# Nanobody mutations against a DUF861 domain-containing protein

Target, a DUF861 domain-containing protein from Alphaproteobacteria: MSTKPVIFSKPDVELSPSPITPQWIIEGKPNARNKILSQSEDQTACTIVWDCTGGKFNWYYDFDETVHFIEGSVTIEDGHSPARTLGPGDVIFFPAGSHAVWTVHGYIRKVAFCRKVLPAPIGTLIKGLRAVKHRLSPPKGEDSLMGAN

Starting nanobody, numbered sequentially along the chain: QVQLVESGGSLVQPGGSLRLSCAASGRTEWLGAMGWFRQAPGKEREFVAAIMIRSGPRNYADSAKGRFTLSRDNTKNTVYLQMNSLKPDDTAVYYCAAERFSFGRPSIFKFDYWGQGTQVTVSS

Predicted starting complex, target first:
């Protein structure tokens, strides 16, 4: 078997504690948890599940994060637009370098895709290499082989 | 995979000022926060100040507020600690520290990388 297996994950898995630093907490005693469902071989991207009990806190984004809410309710404020209350089925994108205030209404659970943003010159080079690799080699091989251990 | 090199430690009289520098090299694109700790003889290492790399406020220990200023060179992976109104109690080895960022949450200031330290001595 020369292909790598597909990784199956369910968003209702048991989560581990992921405390919010006290300095970011504005109100309440929010208790957050998470689990990494999958991570890319080069560690530049992951899919996570995260939940949190009621509270209000700051969140600072060092990477791009796409969030799909699956349970509960949260109000998000970013200082640029009016506050928005979100729940199951809503999708939101937090670009790297952004800041948001979260107000969790009792409970929230999300699936998130996180991606490290590469510097523009490096990202352009990688785009070029992917374009050449795609034309010449349909299977993505080299990173897979390096990560196979 | 990240190296931190401190500089700027010196002997200074009480009331004086110093500026410490910390240069990060290596895989610095994976850092979420940088900061400063200090350790006086016979004491445990204690937090002084930290900053998140991309966004977020500067954070100071109570002993540093109003006297120390943390800043960052946006074009380099370098942080600075400007220390004013120095007291003998500030005598310590000052360590630069960096935290690897974690997906899905803000920095929690659990530092993974440490420099070798720079000595600051405040005495008359």
């Amino acid at each position: 078997m020369s292909t790598k297996p597909v990784i199956f994950s369910k968003p209702d898995v048991e989560l581990s504690p992921s405390p919010i630093t006290p300095q970011w907490i504005i109100e309440g005693k929010p208790n957050a948890r998470n689990k990494i469902l999958s991570q890319s071989e080069d560690q530049t991207a992951c899919t996570i599940v995260w939940d949190c009990t009621g509270g209000k806190f700051n969140w600072y984004y060092d990477f791009d994060e796409t969030v799909h809410f699956i349970e509960g309710s949260v109000t998000i404020e970013d200082g640029h637009s009016p506050a928005r209350t979100l729940g199951p089925g809503d999708v939101i994108f937090f670009p790297a370098g952004s800041h948001a205030v979260w107000t969790v209404h009792g409970y929230i659970r999300k699936v998130a895709f996180c991606r490290k943003v590469l510097p523009a010159p490096i990202g352009t080079l990688i785009k070029g290499l992917r374009a050449v690799k795609h034309r010449l080699s349909p299977p993505k091989g080299e990173d897979s082989l390096m990560g196979a251990n | 995979q990240v190296q931190l090199v401190e500089s700027g430690g010196s002997l200074v009289q009480p009331g004086g000022s110093l500026r410490l520098s910390c240069a990060a090299s290596g895989r610095t694109e994976w850092l979420g926060a940088m900061g400063w700790f200090r350790q006086a003889p016979g004491k445990e290492r204690e937090f002084v100040a930290a900053i998140m790399i991309r966004s977020g406020p500067r954070n100071y220990a109570d002993s540093a507020k109003g006297r120390f200023t943390l800043s960052r060179d946006n074009t380099k992976n370098t942080v600075y600690l400007q220390m004013n109104s120095l007291k003998p109690d500030d005598t310590a080895v000052y360590y630069c520290a960096a935290e690897r960022f974690s997906f899905g949450r803000p920095s929690i200031f659990k530092f993974d990388y440490w420099g070798q330290g720079t000595q600051v001595t405040v005495s008359s």

All structures and binding outcomes here are computational predictions, and none was measured in an assay.

## 1. F103Y/P106S

Versus the starting design, the F103Y/P106S variant was probably the weaker binder. In CDR3, F103 had nestled among the target's T44, A45, C46, F63, C114 and R115, while P106 lay against its W24 and W59. Both mutations added hydroxyls at largely nonpolar contacts, a possible cost, but the variant could not be placed reliably.

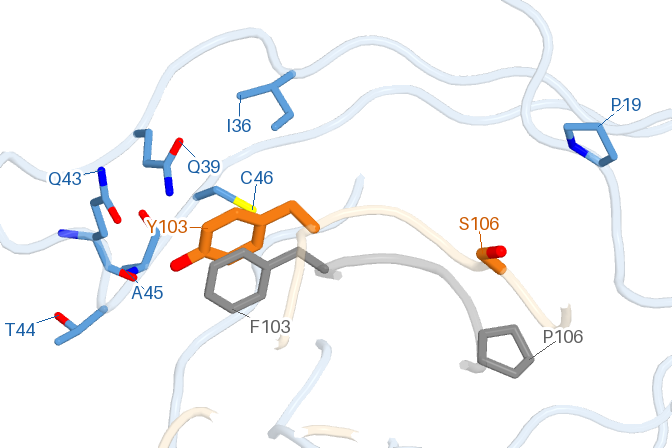
F103Y/P106S laid onto the earlier pose near target T44, A45 and C46, with old side chains gray, new ones orange and target residues blue. In every panel, a dashed line is a polar contact in that particular model; the text counts only contacts that most of the models share.

## 2. G32D

When G32D was modeled, the complex was destabilized. G32, in CDR1, had only grazed the target's D62. No dependable pose emerged, though placing one carboxylate near another could plausibly cause repulsion.

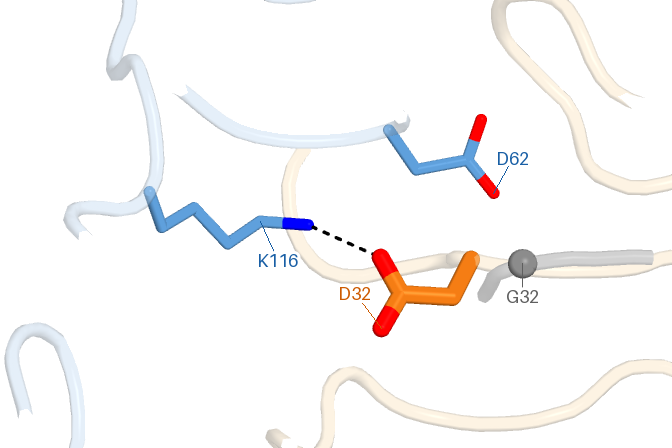
G32D with target D62 and K116.

## 3. F103N/P106A

Following F103N/P106A, the predicted complex was much less stable. Its geometry was uncertain, but small, polar asparagine seemed a poor substitute for a ring touching so much of the target. Alanine's share of the loss could not be separated.

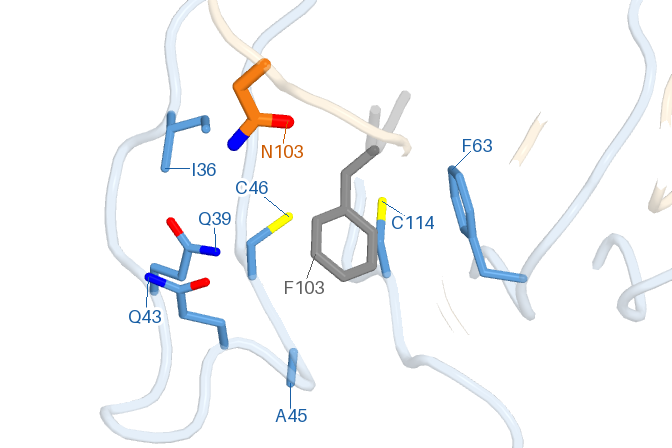
F103N laid onto the earlier pose near target A45, C46, F63 and C114.

## 4. F101R/F103W/R105L/I108V

Given F101R/F103W/R105L/I108V, the nanobody was expected to bind worse. In CDR3, F101 had rested on the target's F63 and K116, R105 had brushed its S18 and W59, and I108 had no lasting contact. Arginine might have repelled K116, or tryptophan overfilled the space around F103, but no trustworthy pose supported either idea.

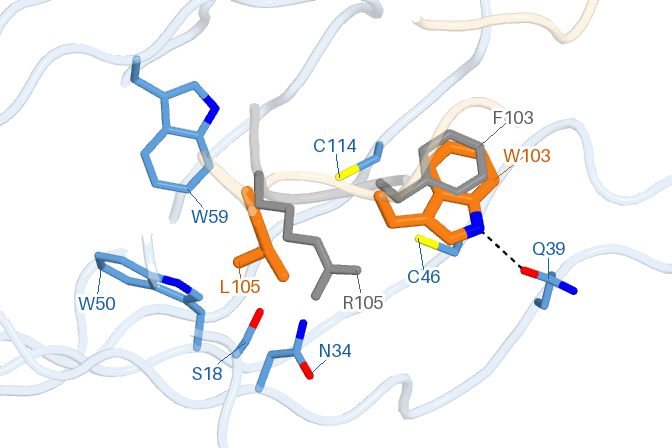
F103W and R105L with target S18, C46, W59 and C114.

## 5. R54V/S107G

Against the starting design, R54V/S107G was probably a far stronger binder. In CDR2, R54 had simply leaned on the target's D62. Valine packed against D62 and A96 and hydrogen-bonded to D62 through its backbone. The neighboring binder residue, S55, gained backbone and side-chain hydrogen bonds to D62 and packed on target Y60.

In CDR3, S107 had skimmed the target's T21 and W24, whereas glycine made a backbone hydrogen bond to T21. Smaller side chains may have let both loops settle closer. This variant became the working design.

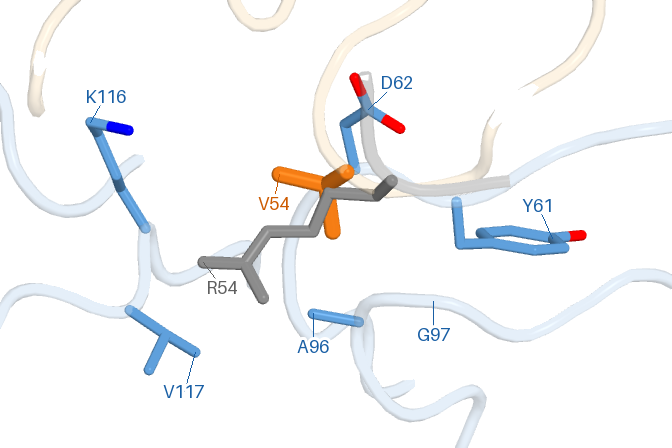
R54V with target D62, A96 and G97.

## 6. F103N/G107D

Modeling F103N/G107D strongly destabilized the complex relative to the working design. The mutations removed the F103 ring and put a charge where glycine had bonded to target T21. No pose was convincing, but the loss echoed the earlier F103N variant.

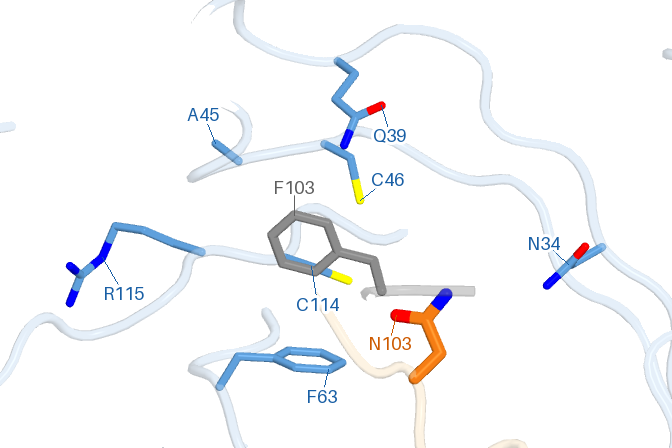
F103N with target A45, C46, F63 and C114.

## 7. F101L/S102P

After F101L/S102P, the computed complex was less stable. Leucine still touched the target's F63 and K116, and proline, like serine, hardly reached F63. The binder's R100 gained a hydrogen bond to target Q43, while its P106 left target W24. Reduced ring surface or a stiffer CDR3 might have been responsible, but the contacts did not settle it.

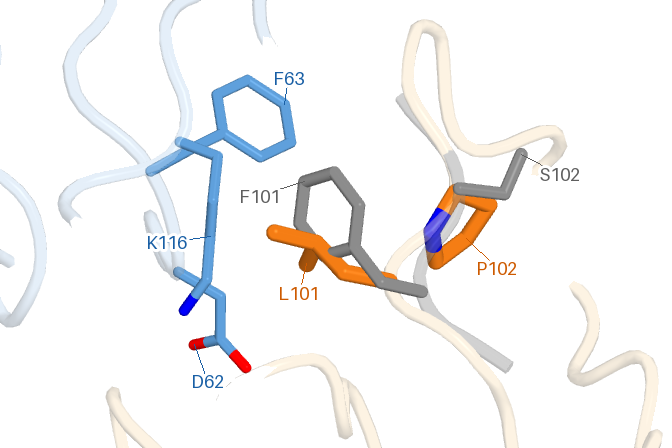
F101L/S102P with target D62, F63 and K116.

## 8. S55G

With S55G, the nanobody was predicted to bind worse. Glycine kept neither serine's packing on target Y60 nor its hydrogen bonds to D62. The binder's V54 also lost its bond to D62, and I108 left target P19. Serine's polar contacts appeared to help anchor CDR2.

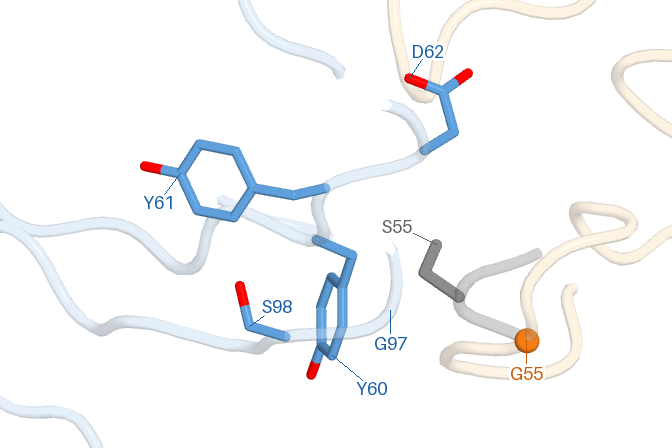
S55G with target Y60, Y61 and D62.

## 9. S55T

Versus the working design, S55T was probably a much weaker binder. Threonine packed on the target's Y60 and G97 but, despite its hydroxyl, made no hydrogen bond to D62. The binder also lost the V54 bond to target D62, the G107 bond to T21 and the I108 contact with P19. The branching methyl group may have prevented the close fit these required.

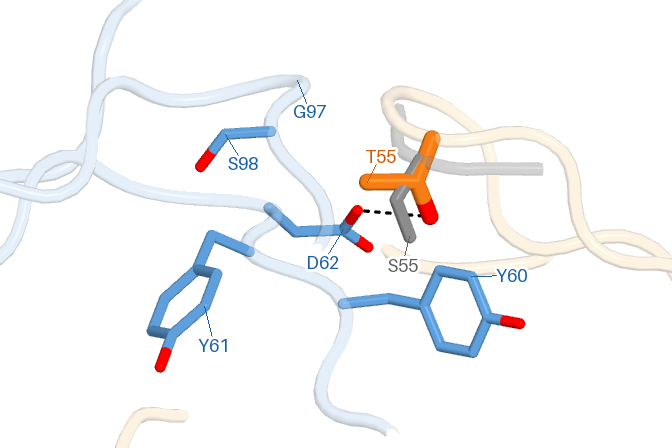
S55T with target Y60, D62 and G97.

## 10. E29F/M52K

When E29F/M52K was modeled, the complex was stabilized. In CDR1, phenylalanine kept glutamate's backbone hydrogen bond to target K116 and extended the packing from P119 to K116 and L118, a greasy surface suited to a ring. In CDR2, K52 retained methionine's contacts with target W24 and D62 but lost Y60.

The binder's G107 now bonded to the backbone of target T21 and P106 traded W24 for F63, while V54 lost its bond to D62. F29 offered the more obvious explanation, though it was never tested alone. Both mutations entered the working design.

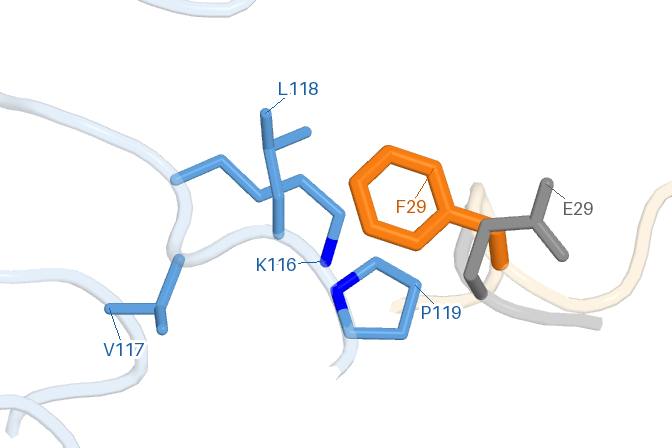
E29F with target K116, L118 and P119.

## 11. V54I/F103V/G107L/I108R

Following V54I/F103V/G107L/I108R, the predicted complex was far less stable. V103 touched target K116 but missed F63 and R115, I54 lost A96, and R108 only grazed P19, where isoleucine had packed. L107 still bonded to target T21 and reached W24 and W59, while the binder's P106 left W59 and F63. Lost ring packing and a crowded CDR3 could both have contributed.

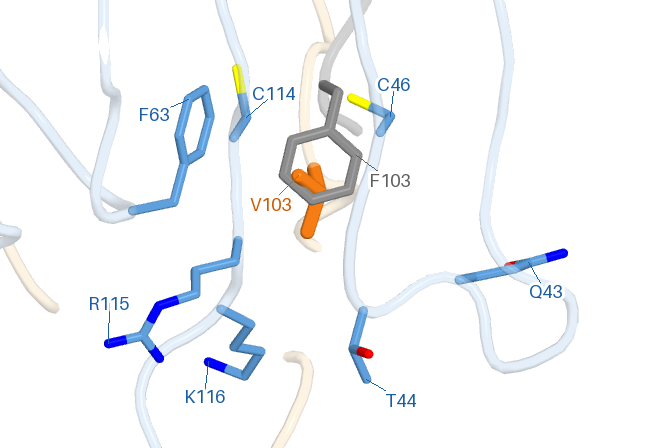
F103V with target T44, C46, F63 and C114.

## 12. S55H/N59T

Given S55H/N59T, the nanobody was expected to bind about as well as before. Histidine gave up serine's bonds to target D62 but bonded to the backbone of G97 and S98, still packing on Y60 and Y61. T59 lost asparagine's hydrogen bonds to the target's T21, Q23 and W24, while CDR3 gained backbone bonds to S18 and T21. Gains and losses apparently balanced, and the working design was unchanged.

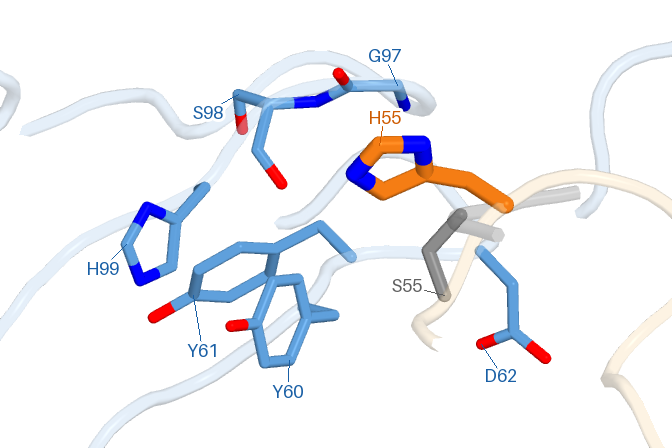
S55H with target Y60, D62, G97 and S98.

## 13. S55I/R100T/F101Y/F109I

Against the working design, S55I/R100T/F101Y/F109I was probably a far weaker binder. I55 touched the target's Y60, G97 and S98 without hydrogen bonding. I109 lost phenylalanine's contact with target W24, T100 lost a marginal one with Q43, and Y101 added D62 to its neighbors. Even a new salt bridge from binder K52 to target D62 did not compensate. Like threonine, isoleucine branches near the backbone, making position 55 one suspect among several.

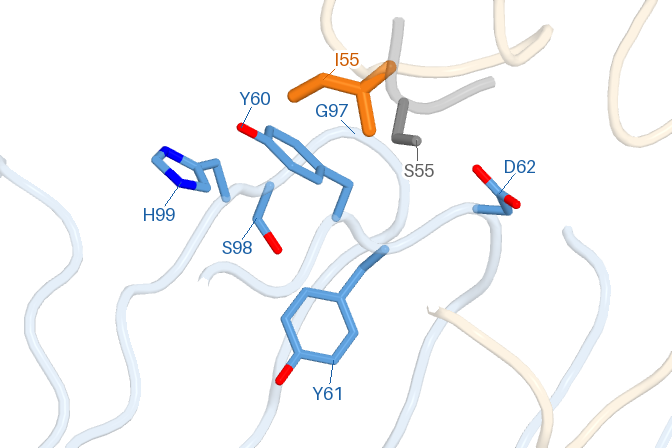
S55I with target Y60, D62, G97 and S98.

## 14. P57Y

Modeling P57Y stabilized the complex. At this CDR2 position, proline had touched only target Y60, whereas tyrosine reached both Y60 and W24, probably benefiting from their aromatic surfaces. The pose shifted: the binder's P106 regained W24 but left F63, K52 left W24, and G104 lost a backbone bond to target N34. P57Y joined the working design.

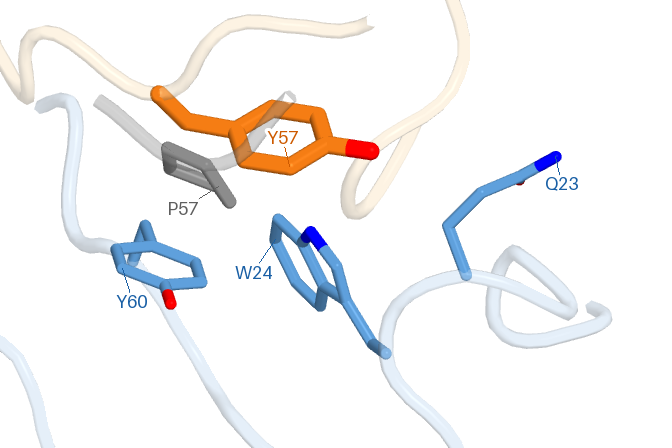
P57Y with target Q23, W24 and Y60.

## 15. W30R

After W30R, the computed complex was less stable. This CDR1 tryptophan had covered the target's Q43, T44 and K116, but arginine found no stable partner. The pose moved, and the binder's F29 stopped packing on K116. A flexible, positive side chain seemed ill suited to replacing a broad ring beside a lysine.

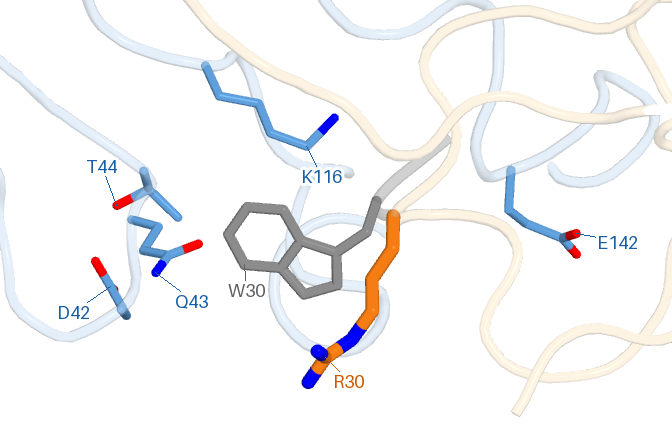
W30R with target Q43, T44 and K116.

## 16. R100K/G104T/P106G/I108D

With R100K/G104T/P106G/I108D, the nanobody was predicted to bind better. G104 had only brushed the target's S18 and N34, whereas threonine made backbone hydrogen bonds to both and packed on N34 and I36. G106 gave up proline's packing on target W24 and W59 but kept its backbone bond to T21. K100 and D108, like their predecessors, made little or no contact.

The pose shifted, and glycine's flexibility may have helped seat T104, though no mutation was isolated. All four were carried forward.

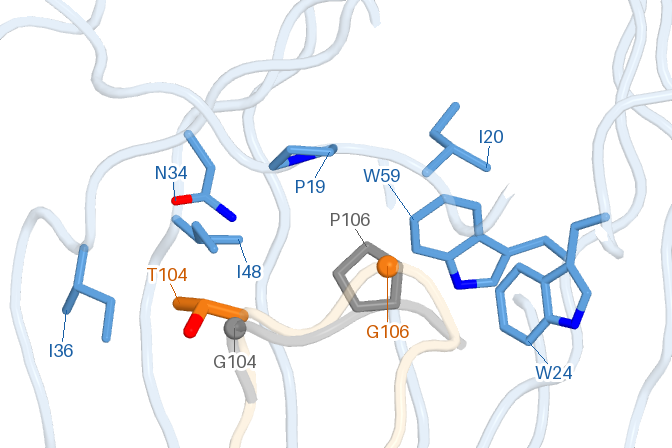
P106G and G104T with target W24, N34, I36 and W59.

## 17. K52H/G106L

Versus the working design, K52H/G106L was probably the weaker binder. Where lysine had hardly touched target D62, histidine hydrogen-bonded to it and packed on D62 and W24. L106 reached the target's W24, W59 and F63 but lost the backbone bond to T21, and the binder's T104 lost its bonds to S18 and N34. The added contacts apparently did not repay the loss of CDR3's backbone anchoring.

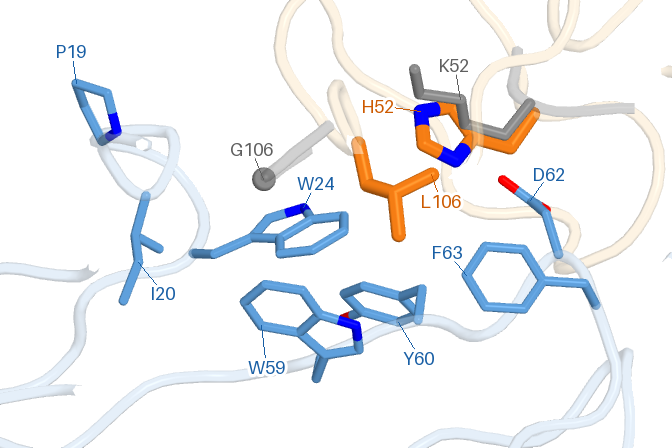
G106L and K52H with target W24, W59, D62 and F63.

## 18. F103V/D108Q

When F103V/D108Q was modeled, the complex was greatly destabilized. The pose shifted, and valine retained only target C46 and F63 from phenylalanine's broad contact patch. Q108 packed on target T21, which aspartate had merely skimmed, so the missing ring was the likelier cause.

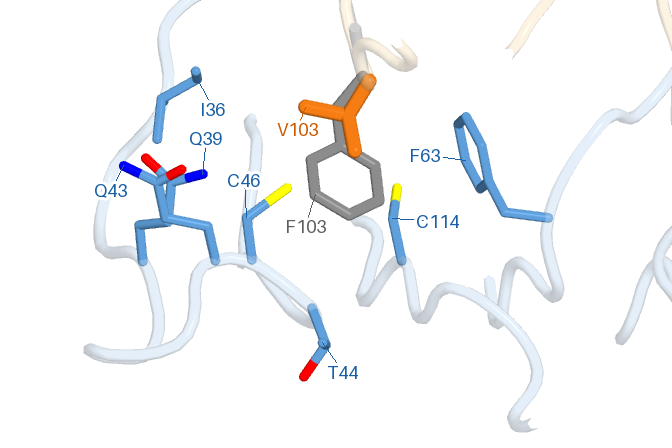
F103V with target T44, C46, F63 and C114.

## What the target wants from a binder

The best design was variant 16, predicted to bind far better than the start and with a confidently modeled interface. It carried E29F/M52K/R54V/P57Y/R100K/G104T/P106G/S107G/I108D.

Final sequence: QVQLVESGGSLVQPGGSLRLSCAASGRTFWLGAMGWFRQAPGKEREFVAAIKIVSGYRNYADSAKGRFTLSRDNTKNTVYLQMNSLKPDDTAVYYCAAEKFSFTRGGDFKFDYWGQGTQVTVSS

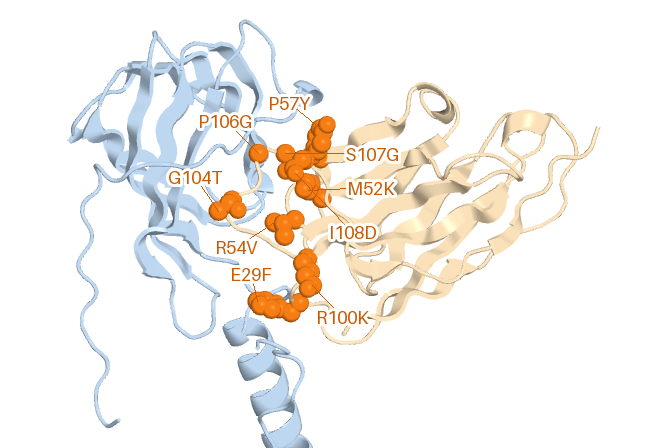
The final complex, with the target pale blue, the binder pale orange and side chains that differ from the start as orange spheres.

The predictions favored aromatic side chains on the target's exposed nonpolar surfaces. The binder's F103 sat among target T44, A45, C46, F63, C114 and R115, and every variant replacing it fared worse, although each carried other mutations. F29, W30 and F101 gathered around target K116, with F29 extending to L118 and P119. Y57 met the target's W24 and Y60.

Between these rings, the models favored compact residues that allowed hydrogen bonding. In CDR2, V54 packed on target D62 and A96, while S55 bonded to D62. Histidine at 55 was tolerated alongside N59T and found other partners. In CDR3, T104 and G106 made backbone bonds to the target's S18, N34 and T21, with another glycine at 107.

The predictions argued against aspartate at binder position 32, arginine at 30, and glycine or β-branched residues at 55. Less directly, they discouraged replacing F103 or adding bulk at 106 and 107, where extra packing did not bring better predicted binding.